Engineer: The target is a capsular biosynthesis protein, with this sequence: MRVALLEHYGGTWMDATILLTDEIPQEILNSDFFVFHNSLGEIDNPVLYPVWFIHAKQHNRTICEIRNVLFAYWKRNNHVPEYLFSNIVITQIMRSSPEVEKKMPYLNSDYSEYLVRVLGDRFTEEKFNWIKRLTGIHKLTYKLEPSIDKEETVYHYLVRNL

The starting minibinder is: MIVIEVRREARDVVVVRIREGGRSAVIRAKRDRSRGFPYLHPHFEIESAEAVELFRRLDPRALRRLARAVLRAFAAQ

Backbone model:
């Protein structure tokens, strides 16, 4: 669904779990195609490019190819073989198209996935400011551990103030 | 020039020292394989303002070099 909409209209897809603490960088908005890069994933990790944030211009060649592969698979199988299937497809297409990656801005998904890992930690303004200095785009989660349900946590700060 | 030193501190913790000129910072890469995604993958913990600034200056080549060094350190016995 998200890939078809992006191909047809162009624009930026963001999962509902994304928190913005700053404007989306112009280098992303000006790019033909953009996904974050998993820097600390193993080099042989089949998911090198997360799908929770995708930017593409209308009819971008890369987003078209991704859409075509996903739809061809769904037409034949009526099933998603695993929950990371679209991530694997994108990774394989990017590996076969090194010129796309070279032109794409390089932004590290590890920075975007830091806040989610500390939701249950005690909040300090200093550490929160460090996190915001690394990135303005934060991927959070709906899957919350009971440990975050405490008053002094980063989670409670975000719910009350953002 | 950026110098990166990586040393395994524990089974699931790698210490990274980054130096540039007279500045240095320590960062830890941690994973928790007893938990599911996203915790089973290594991630960096921010420990100082200097670490943030040095980390922001790493270009893609340096980041890939760092990632490989961290993975090798986790694989070491």
């Amino acid at each position: 669904m998200r890939v078809a909409l992006l191909e047809h209209y162009g624009g930026t897809w963001m999962d509902a779990t994304i928190l913005l603490t700053d404007e989306i960088p112009q280098e992303i908005l000006n790019s033909d195609f953009f996904v974050f890069h998993n820097s600390l994933g193993e080099i042989d990790n089949p998911v090198l490019y997360p799908v929770w944030f995708i930017h593409a211009k209308q009819h971008n060649r890369t987003i078209c190819e991704i859409r075509n592969v996903l739809f061809a698979y769904w037409k034949r199988n009526n099933h998603v073989p695993e929950y990371l299937f679209s991530n694997i497809v994108i990774t394989q297409i990017m590996r076969s198209s090194p010129e796309v990656e070279k032109k794409m801005p390089y932004l590290n998904s590890d920075y975007s996935e830091y806040l989610v890992r500390v939701l249950g930690d005690r909040f300090t303004e200093e550490k929160f400011n460090w996190i915001k200095r690394l990135t303005g785009i934060h991927k959070l989660t709906y899957k919350l551990e009971p440990s975050i349900d405490k008053e002094e946590t980063v989670y409670h700060y975000l719910v009350r103030n953002l | 020039m950026i110098v990166i030193e990586v040393r395994r501190e524990a089974r699931d913790v790698v210490v990274v020292r980054i130096r540039e000129g007279g500045r240095s910072a320590v960062i830890r890469a941690k994973r928790d394989r007893s938990r599911g995604f996203p915790y089973l993958h290594p991630h960096f913990e921010i420990e100082s303002a200097e670490a943030v600034e040095l980390f922001r200056r790493l270009d893609p080549r340096a980041l890939r070099r760092l990632a490989r060094a961290v993975l090798r350190a986790f694989a070491a016995q």

Analyst: All structures and outcomes here are computed predictions, with no binding measured.

Engineer: Is V52I likely to make the binder stickier toward the target?

Analyst: No, it is predicted to be less sticky, so the starting design remains the current lead. Val52, in the binder's first helix, nestles against target Trp130, Arg133 and Leu134. Isoleucine's extra carbon may crowd that patch, but the variant cannot be placed reliably, so its contacts are unknown.

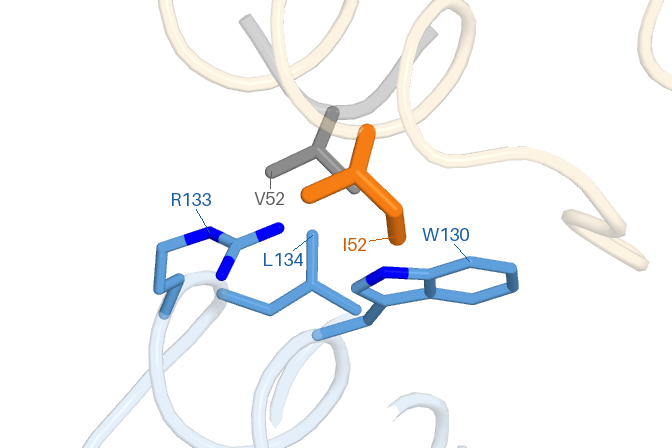
V52I beside target Trp130, Arg133 and Leu134, with the old side chain gray, the new one orange and target residues blue. These views use one predicted model apiece and draw its polar contacts as dashes; the text follows the consensus of the predictions, so the two can differ.

Engineer: With A67W, does the binder become less sticky?

Analyst: No, it is modelled as about equally sticky, and alanine stays. Ala67, in the binder's second helix, only grazes target Ser39 and Leu40. Tryptophan lies against both and target Asp110, and hydrogen-bonds to Ser39. However, binder Phe44 loses its contact with Leu40, which may offset the gain.

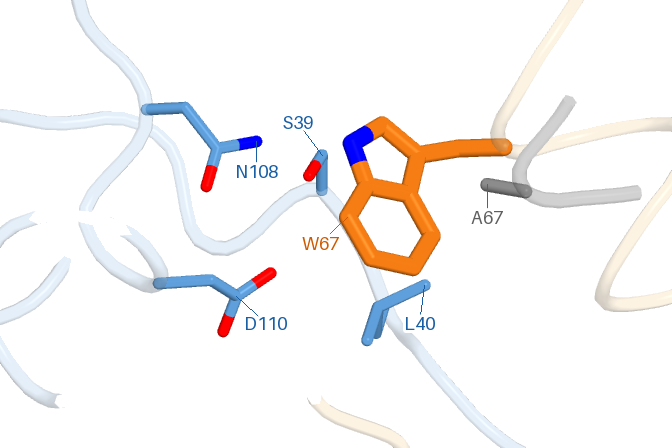
A67W with target Ser39, Leu40 and Asp110.

Engineer: Predict the consequence of L71Y for target engagement.

Analyst: Essentially no change is expected, so it is not kept. Binder Leu71, in the second helix, touches target Glu42 and Ile43. Tyrosine retains only Ile43, so the larger ring finds no new partner.

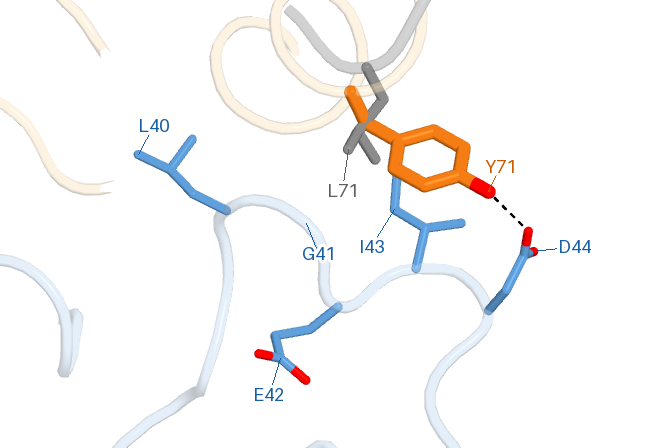
L71Y with target Leu40, Glu42 and Ile43.

Engineer: Does P38W impair binding?

Analyst: No, predicted binding is left about as it is, and proline stays. Pro38, in the binder's loop, rests against target Arg117 and hydrogen-bonds to it through the backbone. Tryptophan instead meets target Pro46 and Leu84, apparently trading one attachment for another of similar value.

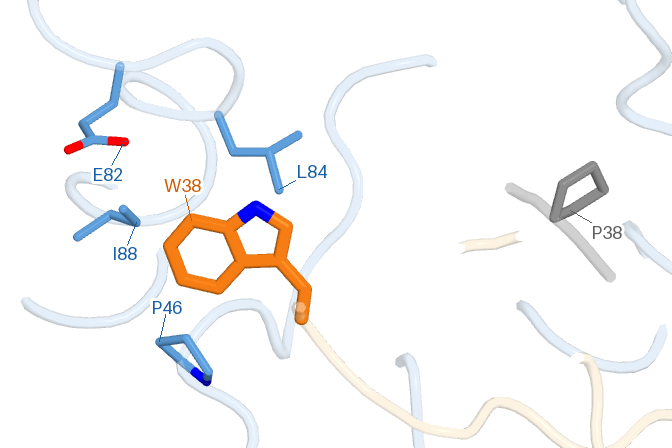
P38W near target Pro46 and Leu84, with the old binder overlaid on the new pose.

Engineer: Is L63D a neutral change as far as binding goes?

Analyst: No, it is predicted to be highly beneficial and becomes the current lead. Leu63, in the binder's second helix, simply leans on target Tyr106. Aspartate sits against target Tyr106 and Tyr111 and hydrogen-bonds to both and to Asn108. This patch seems to reward a polar partner, which leucine cannot supply. The binder's loop contacts also shift, with Phe37 gaining target Asn45, Pro46 and Leu84 while Tyr39 leaves target Arg117.

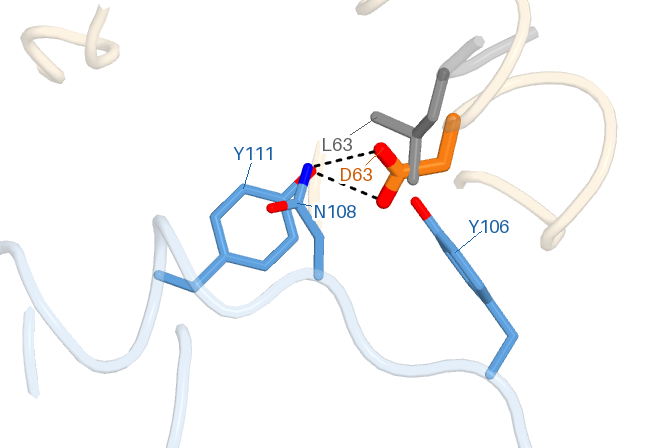
L63D with target Tyr106, Asn108 and Tyr111.

Engineer: Could S48M cost the binder some of its grip?

Analyst: Yes, the computed grip loosens sharply, so serine stays. Ser48, in the binder's loop, makes only glancing contact with target Trp130. The longer methionine might clash or disturb the loop, but this variant has no dependable modelled position, so the cause is uncertain.

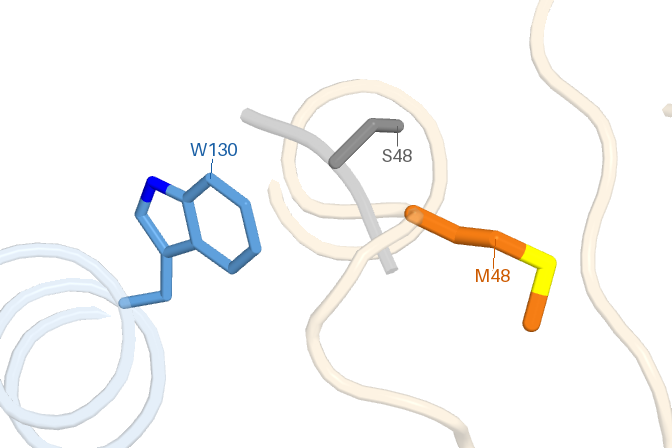
S48M near target Trp130, with the variant overlaid on the earlier design's pose.

Engineer: Is L71V likely to make the binder stickier?

Analyst: Yes, it is predicted to be stickier, and it joins L63D in the current lead. Binder Leu71 now contacts target Leu40 and Ile43, and valine does the same, so local contacts do not explain the gain. The shorter hydrophobic side chain may let the binder settle differently, since its Ala67 reaches target Leu40 and its Tyr39 returns to target Arg117.

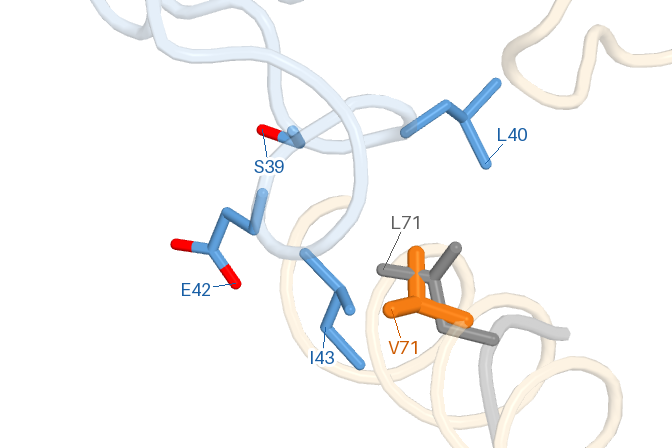
L71V with target Leu40 and Ile43.

Engineer: With D63Y, does the binder become less sticky?

Analyst: No, it is modelled as about equally sticky, and aspartate stays. Binder Asp63 hydrogen-bonds to target Tyr106, Asn108 and Tyr111. Tyrosine lies against target Asn108, Asp110 and Tyr111 and hydrogen-bonds to Asp110. That suggests hydrogen bonding matters more here than negative charge.

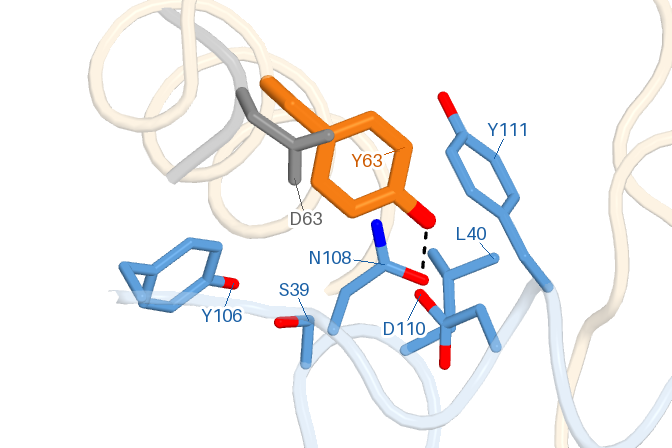
D63Y with target Tyr106, Asn108, Asp110 and Tyr111.

Engineer: What does R64V do to target engagement?

Analyst: Much weaker engagement is predicted, so it is dropped. Arg64, in the binder's second helix, forms salt bridges with target Glu42 and Glu101, hydrogen-bonds to His37, and rests against His37 and Tyr106. Valine keeps only Tyr106. Losing the reach and positive charge that suit those glutamates is the likely cause.

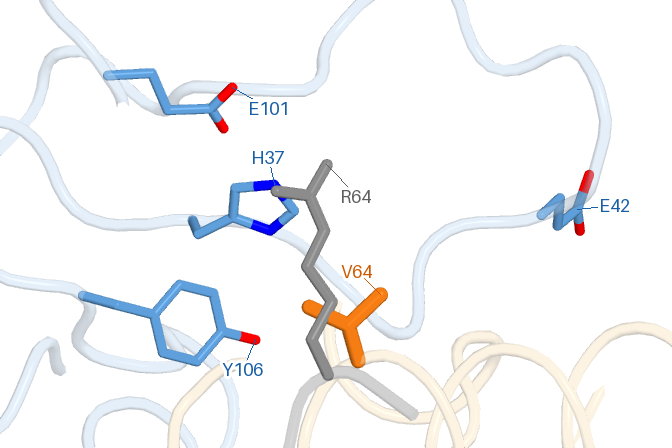
R64V with target His37, Glu42, Glu101 and Tyr106.

Engineer: Does I46Y impair binding?

Analyst: No, computed binding holds about level, and isoleucine stays. Ile46, in the binder's loop, touches target Tyr114 and Leu134, with a backbone hydrogen bond to Tyr114. Tyrosine preserves these, meets target Tyr111 and hydrogen-bonds to Asp110. Meanwhile, binder Asp63 loses its bonds to target Tyr106 and Asn108, perhaps cancelling the benefit.

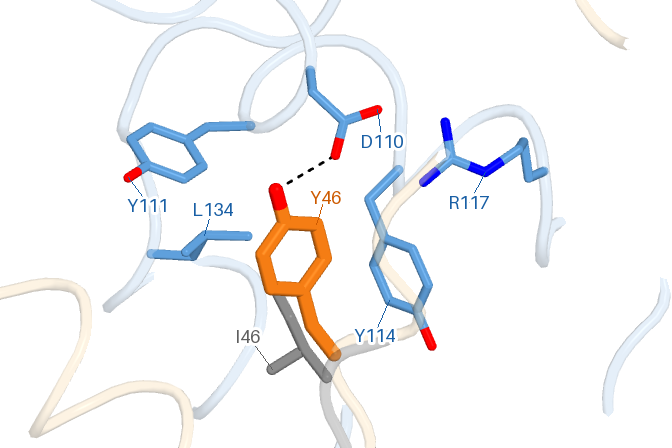
I46Y with target Asp110, Tyr111, Tyr114 and Leu134.

Engineer: Is P60R neutral for binding?

Analyst: No, it is predicted to be detrimental and is not kept. Pro60, in the binder's second helix, sits against target Tyr106. Arginine retains that and hydrogen-bonds to the backbone of target Met104, but binder Phe44 loses its hold on target Asp110 and Tyr111. Proline's rigidity may help position the binder.

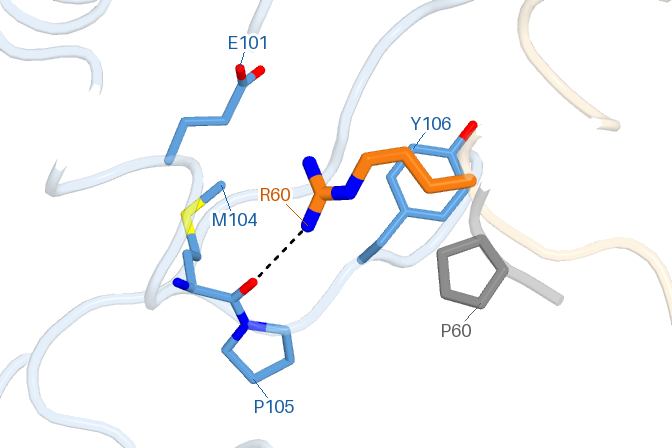
P60R with target Met104 and Tyr106.

Engineer: Could E47D cost the binder some grip?

Analyst: No, the modelled grip stays about as before, and glutamate remains. At this binder loop position, either acid just brushes target Trp130. Binder Arg64 loses target His37 and Glu42 in this trial, suggesting those particular contacts are dispensable.

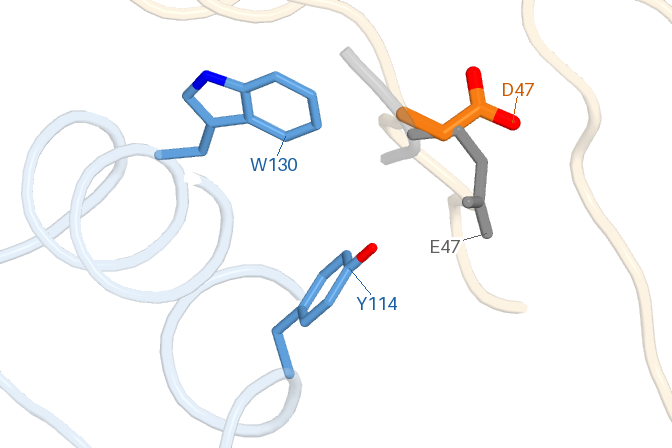
E47D with target Tyr114 and Trp130.

Engineer: Is H43E likely to make the binder stickier?

Analyst: No, it is expected to be far less sticky, so histidine stays. His43, in the binder's loop, lies against target Arg117. Glutamate keeps that contact and adds a salt bridge, so the local contacts do not explain the drop. The loop may be unsettled, as binder Tyr39 and His41 lose target Arg117 and Gly41, respectively.

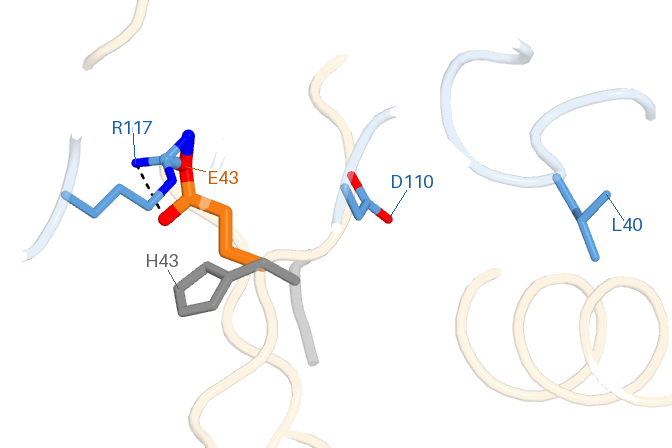
H43E with target Leu40, Asp110 and Arg117.

Engineer: With F44Y, does the binder become less sticky?

Analyst: No, it is predicted to become stickier, and the substitution enters the current lead. At this binder loop position, either ring contacts target Leu40 and Tyr111, with a backbone hydrogen bond to Asp110. The added hydroxyl shows no bond of its own, so the benefit may be indirect. Binder His41 gains target Asn45, binder Ile46 reaches target Tyr111, and binder Glu47 hydrogen-bonds to target Tyr114, although binder Asp63 gives up some hydrogen bonding.

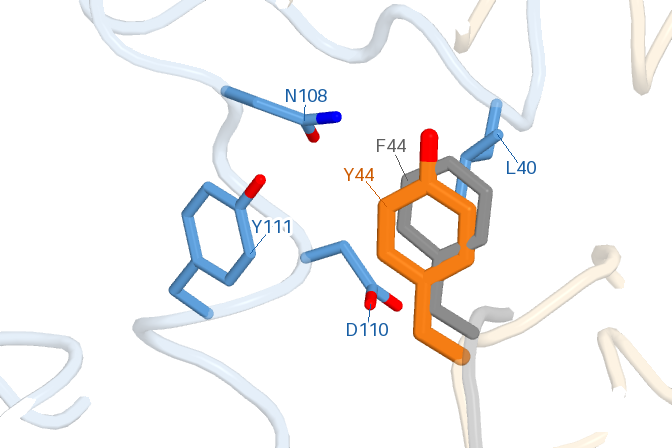
F44Y with target Leu40, Asp110 and Tyr111.

Engineer: Predict the consequence of R56E for target engagement.

Analyst: Essentially no change is expected, so arginine stays. Arg56, in the binder's first helix, lies along target Arg133 and hydrogen-bonds to its backbone. Glutamate forms a salt bridge with Arg133 instead, but binder Glu53 loses its own, so the charge pairing appears merely to move.

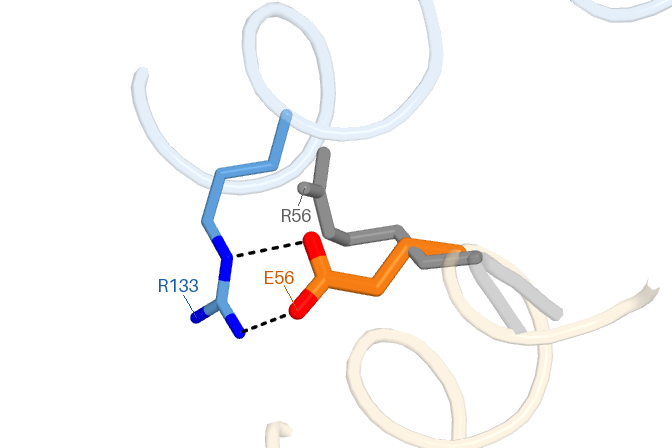
R56E with target Arg133.

Engineer: Does H43N impair binding?

Analyst: Yes, predicted binding is severely impaired, so it is dropped. Like binder His43, asparagine touches target Arg117, but binder His41 loses its packing against target Asn45, and binder Ile46 leaves target Tyr111. Since neutral asparagine and acidic glutamate both fare badly, histidine's ring shape may be what supports this loop.

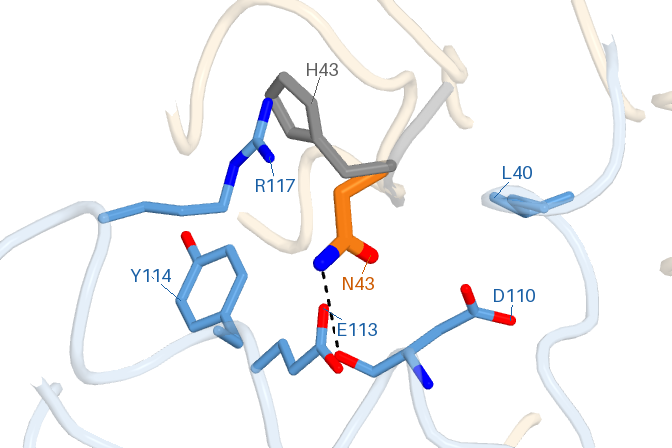
H43N with target Asp110, Tyr114 and Arg117.

Engineer: Which design comes out best overall?

Analyst: The one carrying F44Y+L63D+L71V. It is predicted to bind far better than the start, and its interface is modelled with confidence. Its sequence is: MIVIEVRREARDVVVVRIREGGRSAVIRAKRDRSRGFPYLHPHYEIESAEAVELFRRLDPRADRRLARAVVRAFAAQ

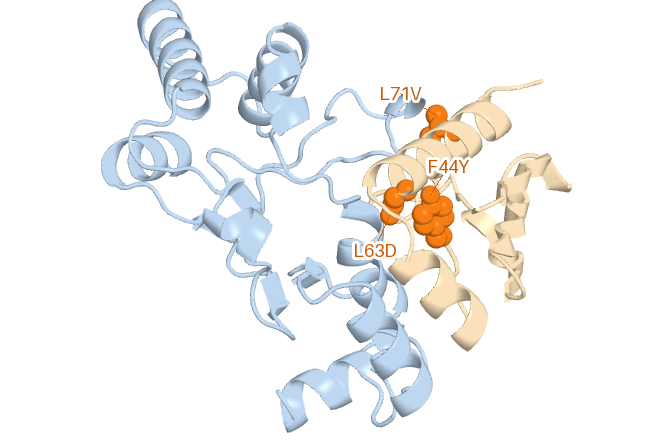
The final complex, with the target pale blue, the binder pale orange and the F44Y+L63D+L71V side chains as orange spheres.

Engineer: What does this target want from a binder?

Analyst: Along the binder's second helix, the predictions favor a hydrogen-bonding side chain at 63, aspartate or tyrosine, facing the target patch around Tyr106 and Tyr111. Beside it, they favor a long, positive arginine at 64 for target Glu101, proline at 60 against target Tyr106, and compact, hydrophobic valine at 71 against target Leu40 and Ile43.

In the binder's loop, they favor histidine at 43 against target Arg117, tyrosine at 44 against target Leu40 and Tyr111, and isoleucine or tyrosine at 46 against target Leu134. In the first helix, valine at 52 suits target Trp130, Arg133 and Leu134, while 56 accepts either charge.

They argue against replacing binder His43 with glutamate or asparagine, Arg64 with valine or Pro60 with arginine, and against the larger side chains tried at 48 and 52. Extra aromatic bulk at 38, 67 or 71 brings no predicted gain, and a new salt bridge or hydrogen bond needs weighing against what the rest of the interface gives up.